Designing a minibinder against Vibrio ComE operon protein 1

The target is ComE operon protein 1 from Vibrio, possibly a single domain of it.

Target sequence: MLRNLFIIFFVLSLSYHVSYAQSTDGSEVAIQTKVLAVDVNSASAEEMAAIFKGIGLKKAQAIVDYRNEHGVFKSVEDLTLVKGIGPSLLERNNVFIRLQ

Starting binder sequence: SSEEEIEKLIDEIDEHLQELRDLIFEIAASGGKDSPEVQEMYDAIKEILKQYIEFLKDSKNPELQSLRKYAKFLIRIIDVLQ

Predicted complex (target, then binder):
Amino acid sequence: MLRNLFIIFFVLSLSYHVSYAQSTDGSEVAIQTKVLAVDVNSASAEEMAAIFKGIGLKKAQAIVDYRNEHGVFKSVEDLTLVKGIGPSLLERNNVFIRLQ
Amino acid sequence: SSEEEIEKLIDEIDEHLQELRDLIFEIAASGGKDSPEVQEMYDAIKEILKQYIEFLKDSKNPELQSLRKYAKFLIRIIDVLQ
């Protein structure tokens, strides 16, 4: 427990120094989104939780349960039909979402 | 009860994995992937994730096994970003 808290604090401290010393541009964000986008109609709850911001395992499982019960999502906006997923959360994750 | 203790553990691990997910993406957005400091940060996060994977390896609880898989996906994300 204490070793893990120390590691977290150390990583946060290093992240602050790296972020402050180096500006990023949009090319690194674009690379991340191309590699890390997930298909919400086939991805596991665990995969969606790992990729989506603000969506942990419980909300990701709710997405899986919804599509199993009601069929595949036909649009990105239909994700808001899942309890706990509002328009703001959807907009934040838009670059990670694929429908196929 | 033990049911409540297990559910609290599940919630705590889920929350911590979400914090680690956010940290991974913050590090990636900072740039400098070739910097030794960025690689040290990724390595430190992977060590925490490996500890969760080991801690959960023998659990029969399906939610705890899902958290184990979540931690494994986060390692895969770090491997892509490193």

Every structure and outcome here is a computed prediction, and none has been confirmed by experiment.

Design 1. Does E40A, in the binder's second helix, compromise predicted binding? Prediction: yes, severely, so the starting design remains the incumbent, the best so far. Glu40 only grazes target Phe10 and Leu14, and alanine makes no lasting contact. The binder also shifts on the target, and its Leu23 loses target Leu12. Such light contacts at position 40 do not explain so large a drop.

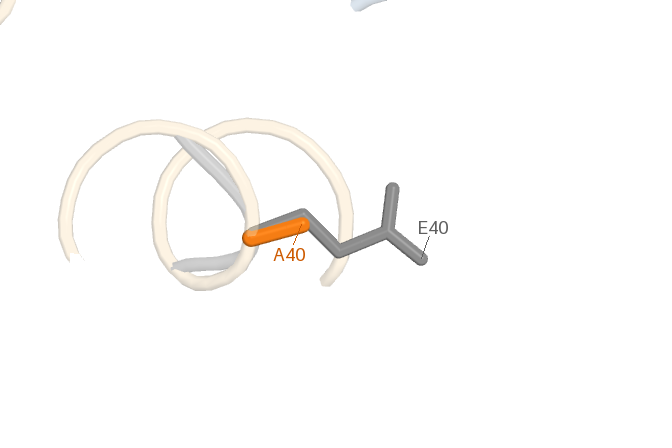
E40A with the old binder laid onto the new pose, the old side chain gray and the new one orange; target residues, blue in close-ups, are too distant to be drawn. In every panel, a dashed line is a polar contact in that particular model; some don't hold up in repeat predictions, and the text doesn't count them.

Design 2. Does L81Y, near the end of the third helix, cost anything in modelled binding? Prediction: yes, a great deal, and the substitution is dropped. Leu81 rests against target Gln32, whereas the tyrosine variant cannot be placed reliably on the target. A longer, rigid ring with a polar tip may not fit where leucine does.

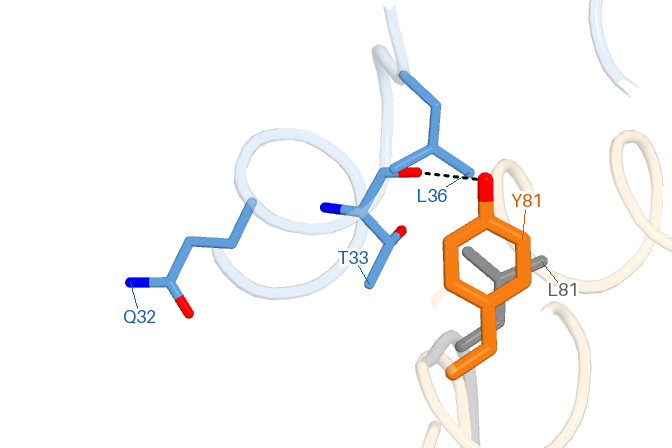
L81Y with target Gln32, Thr33 and Leu36.

Design 3. Is V80I, in the third helix, likely to strengthen binding? Prediction: yes, and this design becomes the incumbent. Valine and isoleucine both pack against target Val35. Isoleucine keeps valine's branched shape and adds a carbon, so it may fill the space beside this nonpolar partner a little better, though no new contact accounts for the gain.

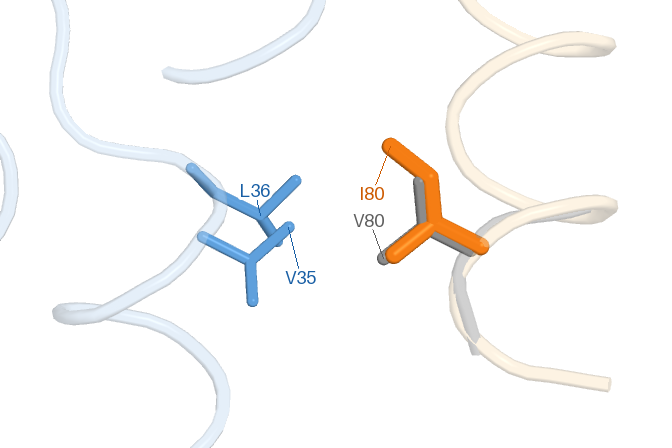
V80I with target Val35 and Leu36.

Design 4. True or false: E26F, in the first helix, would boost predicted affinity. Prediction: false; affinity goes down, and the incumbent stays. Glu26 has no persistent partner on the target, and phenylalanine merely brushes target Ser15. The substitution probably trades a well-solvated charge for a greasy ring that finds little to bury itself against.

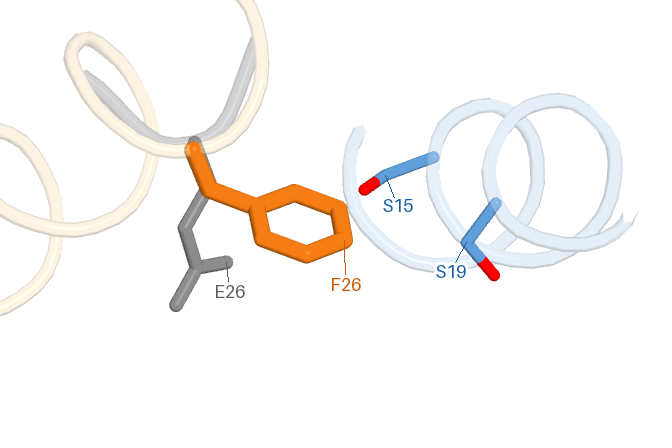
E26F with target Ser15 and Ser19.

Design 5. What happens to binding with K33P, in the loop after the first helix? Prediction: it likely goes down, so Lys33 is kept. Neither lysine nor proline holds a contact with the target, but binder Leu23 loses its packing against target Leu12. Proline restricts the backbone and could alter how the neighboring helices sit, although the contacts leave the cause open.

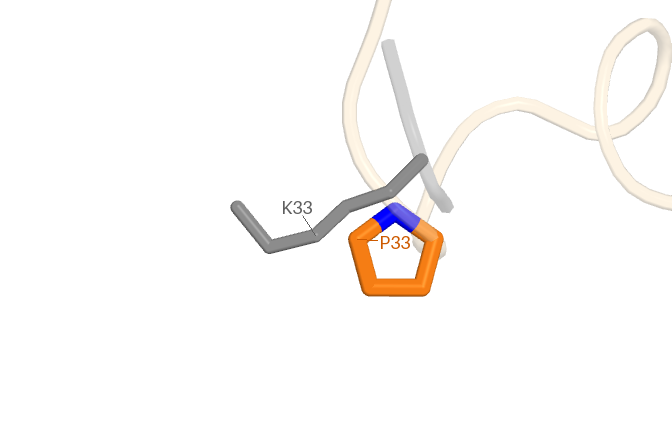
K33P with the old binder laid onto the new pose and no target residue near enough to draw.

Design 6. Is Q51R, in the second helix, expected to compromise binding? Prediction: yes, badly, and the incumbent stands. Gln51 donates or accepts a hydrogen bond with target Asn4; with arginine, no dependable binding arrangement emerges. Arginine is longer, its side chain can only donate hydrogen bonds, and it would bring positive charge near target Arg3. Any of these could contribute.

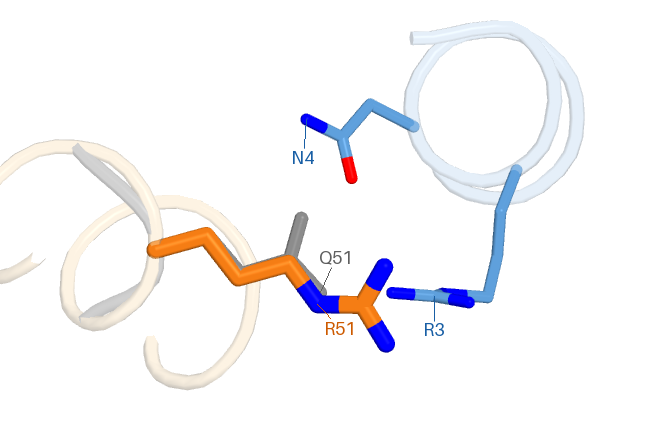
Q51R laid onto the earlier design's pose, with target Arg3 and Asn4.

Design 7. Does A29Y, at the end of the first helix, carry a predicted cost in binding? Prediction: no, binding holds about level, and the incumbent is retained. Alanine lightly touches target Ser23, and tyrosine just as lightly touches target Gln22. Elsewhere, binder His16 and Ile48 lose target Ile8, and binder Leu23 loses target Leu12. This position seems to have room for a ring without rewarding it, and those lost contacts appear dispensable here.

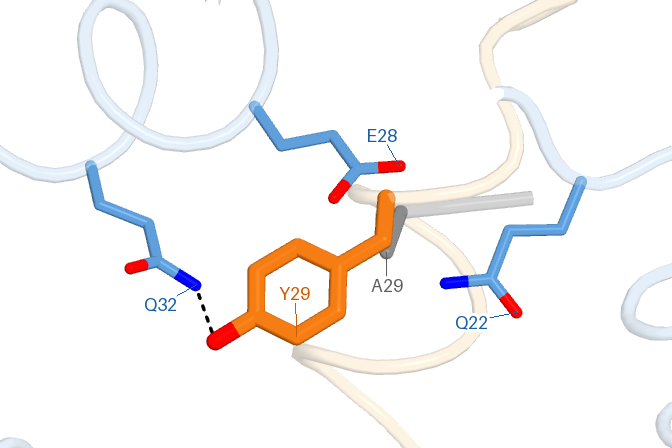
A29Y with target Gln22, Glu28 and Gln32.

Design 8. Is S30V, also at the end of the first helix, likely to strengthen binding? Prediction: no, it is probably neutral, and Ser30 stays. Both side chains lie against target Val18, while the variant loses the contact between binder Ile48 and target Ile8. Matching a nonpolar partner with valine looks attractive, but either small residue seems adequate here.

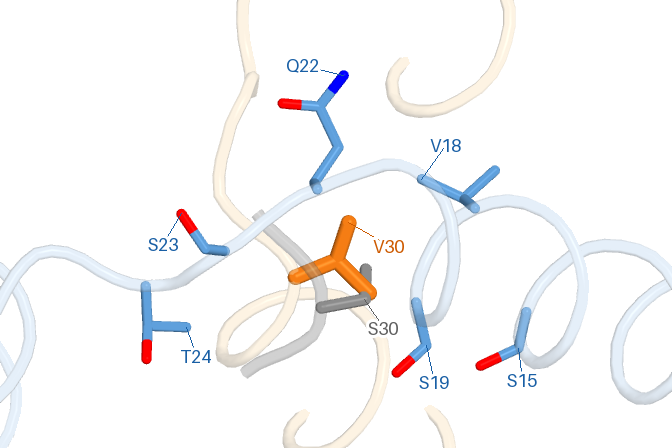
S30V with target Ser15, Val18, Ser19, Gln22, Ser23 and Thr24.

Design 9. True or false: Q18L, midway along the first helix, would raise modelled affinity. Prediction: false; affinity falls sharply, and the substitution is discarded. Gln18 lies against target Gly56, and with leucine the position of the binder becomes uncertain. Glycine leaves the backbone of this target loop exposed, which may suit a slender, polar glutamine better than a branched hydrocarbon.

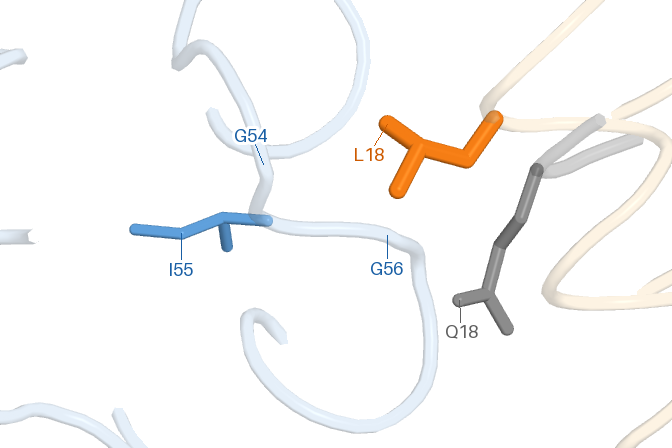
Q18L with target Gly54, Ile55 and Gly56.

Design 10. How does binding respond to G31N, in the loop just past the first helix? Prediction: it likely drops steeply, leaving the incumbent in place. Gly31 makes only glancing contact with target Gln22 and Glu28, yet the asparagine variant yields no trustworthy complex. The turn may need glycine's backbone freedom, or there may be little room for a side chain.

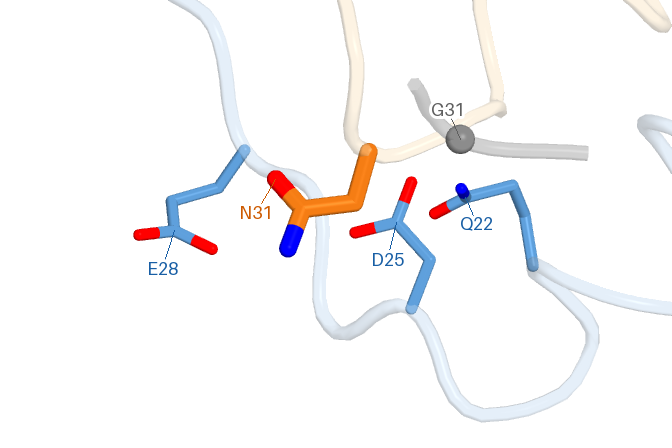
G31N with target Gln22, Asp25 and Glu28.

Design 11. Does K69L, in the third helix, compromise computed binding? Prediction: yes, heavily, so lysine stays. Lys69 packs against target Glu46, and with leucine the binder has no well-defined placement. Although the original contact is not a salt bridge, a flexible, positive side chain plausibly suits this acidic neighbor better than a nonpolar one.

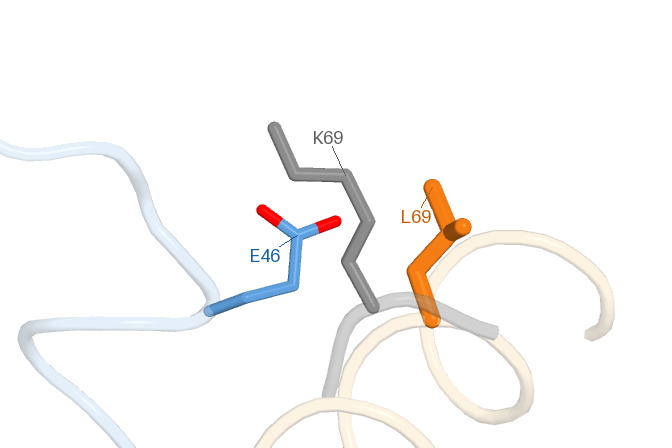
K69L with target Glu46.

Design 12. Does M41K, in the second helix, cost any predicted binding? Prediction: yes, much is lost, and the incumbent is unchanged. Met41 nestles among Val11, Leu14, Ser15 and Val18 on the target's N-terminal helix. The lysine variant fails to settle convincingly on the target. Lysine is similarly long and flexible, but burying its charge on this largely nonpolar face is probably costly.

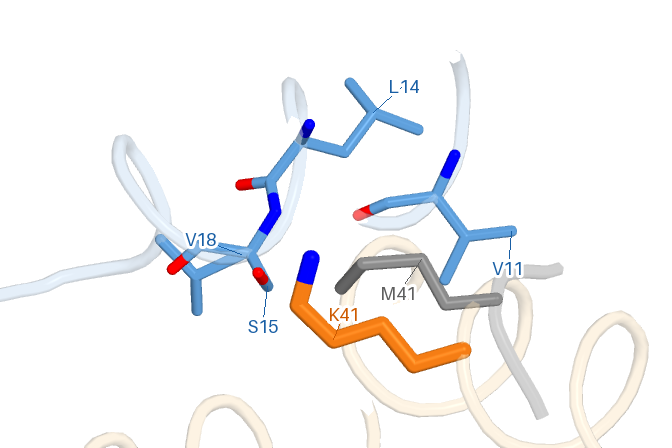
M41K laid onto the earlier design's pose, with target Val11, Leu14, Ser15 and Val18.

Design 13. Is F25M, in the first helix, likely to strengthen binding? Prediction: no, it probably weakens it greatly, and Phe25 is kept. The phenylalanine ring sits against target Leu36 and Phe96, while methionine leaves the binding mode unresolved. Since both residues are nonpolar, the patch seems to need the breadth and rigidity of the ring as well as its hydrophobicity.

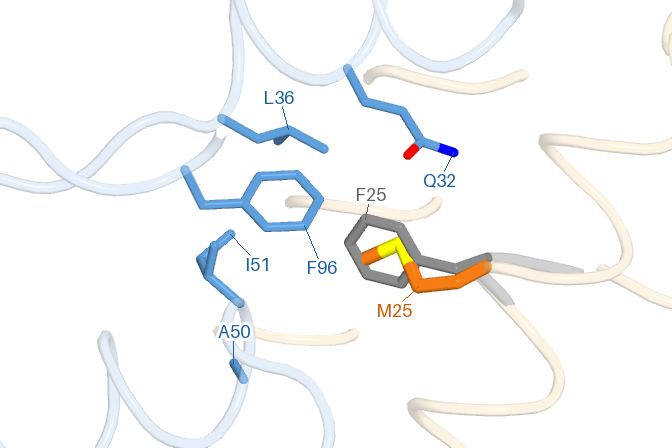
F25M laid onto the earlier design's pose, with target Gln32, Leu36, Ala50, Ile51 and Phe96.

Design 14. True or false: F73I, in the third helix, would boost computed affinity. Prediction: true; affinity goes up, and this design, which also carries V80I, is the new incumbent. Phe73 packs against target Glu46 and Glu47. Isoleucine keeps those partners and adds target Ala50. A compact branched side chain may sit closer to this helix than a ring can, covering the alanine's methyl group.

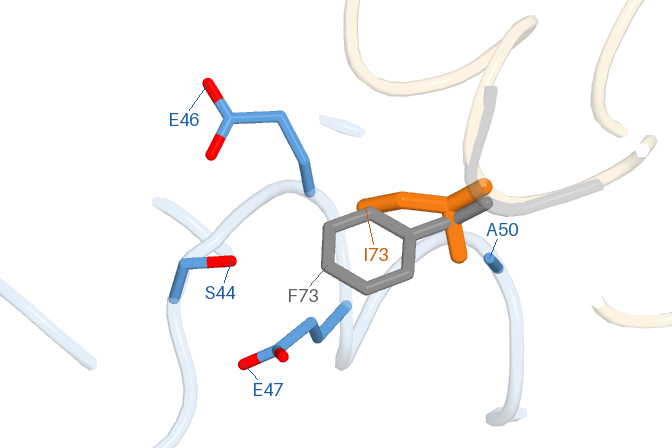
F73I with target Ser44, Glu46, Glu47 and Ala50.

Design 15. What happens to binding with S2P, at the binder's N-terminus? Prediction: it likely stays put, and the substitution is not carried forward. Neither serine nor proline engages the target in any sustained way. Stiffening the backbone at the tip of the chain presumably has little bearing on the interface.

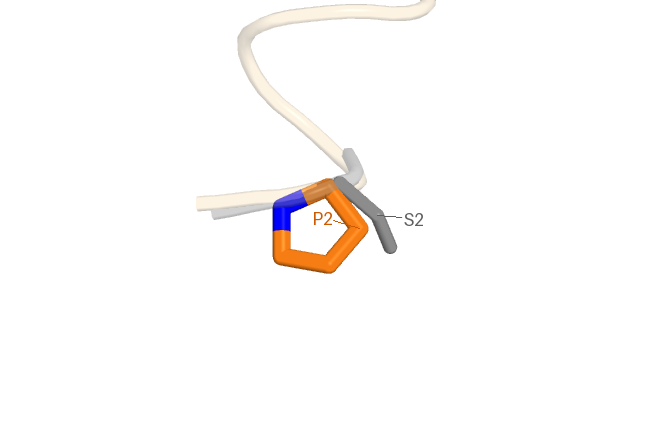
S2P with the old binder laid onto the new pose and no target residue within drawing distance.

Design 16. Is Y70I, in the third helix, expected to compromise binding? Prediction: no, it strengthens it, and joins V80I and F73I in a new incumbent. In the previous incumbent, Tyr70 packs against target Ala49 and Ala50 and hydrogen bonds to the Ala49 backbone. Isoleucine gives up that bond but contacts target Glu46 and Leu57 as well as both alanines. Binder Arg21, meanwhile, loses its contact with target Ala50. The broader packing apparently outweighs these losses.

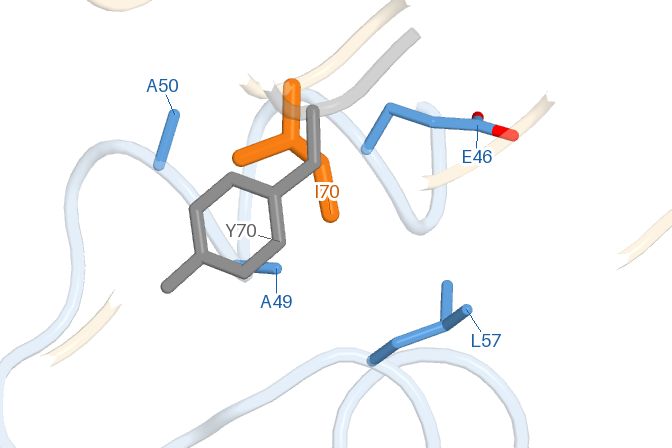
Y70I with target Glu46, Ala49, Ala50 and Leu57.

Design 17. Does Q18Y, in the first helix, cost anything in modelled binding? Prediction: yes, binding weakens, and Gln18 stays. Glutamine lies against target Gly56, whereas tyrosine contacts target Gly54 instead, and binder His16 loses target Ile8. Leucine and tyrosine both fall short here, which suggests that glutamine's slim shape and amide suit this glycine-rich loop better than a more hydrophobic side chain.

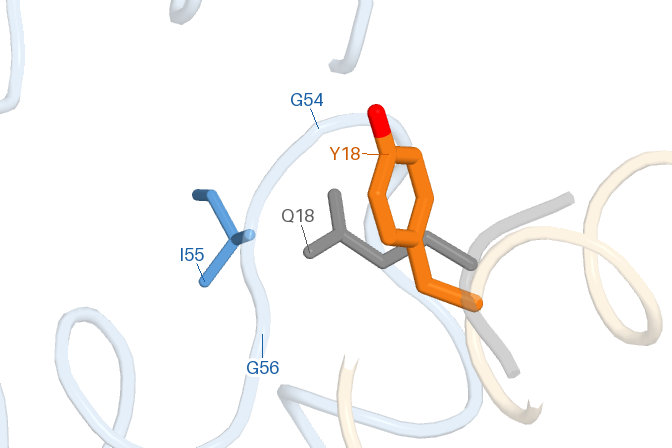
Q18Y with target Gly54, Ile55 and Gly56.

The best design overall is design 16, combining V80I, F73I and Y70I. It is predicted to bind far better than the starting design, with a confidently modelled interface.

Final binder sequence: SSEEEIEKLIDEIDEHLQELRDLIFEIAASGGKDSPEVQEMYDAIKEILKQYIEFLKDSKNPELQSLRKIAKILIRIIDILQ

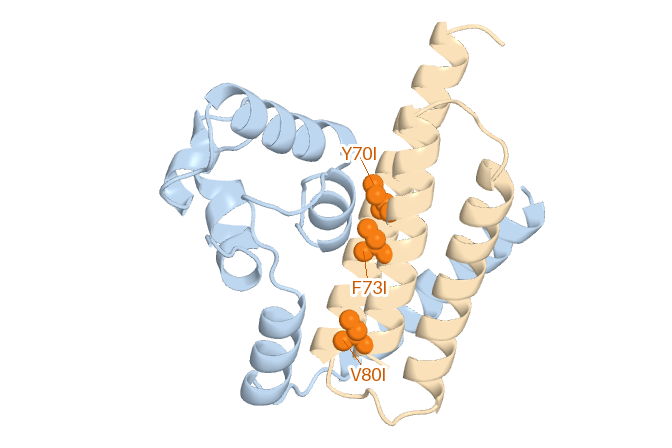
The final complex, with the target pale blue, the binder pale orange and the side chains that differ from the start as orange spheres.

What does this target want from a binder? The predictions favor compact, branched nonpolar side chains along the binder's third helix. Ile70 and Ile73 cover the target surface around Ala50, alongside binder Leu74 and Ile77. Isoleucine is also preferred at position 80, though its contact with target Val35 is not evident in the final model. Elsewhere, the predictions favor an aromatic ring at binder position 25, against target Leu36 and Phe96, and an uncharged, nonpolar residue such as methionine at 41, against the target's N-terminal helix.

Around these patches, the models favor keeping the binder's polar residues: Gln18 beside target Gly56, Lys69 beside target Glu46, and glutamine over arginine at 51. Binder Glu7 and Asp11 form salt bridges with target Lys58, as binder Asp22 does with target Lys53, though none of these is tested by substitution.

The predictions argue against burying a charge at binder position 41, placing tyrosine at 81, or swapping in hydrophobic residues at 18, 26 or 69. They also favor leaving binder Gly31, Lys33 and Glu40 alone, since a residue that makes little or no contact with the target can still matter.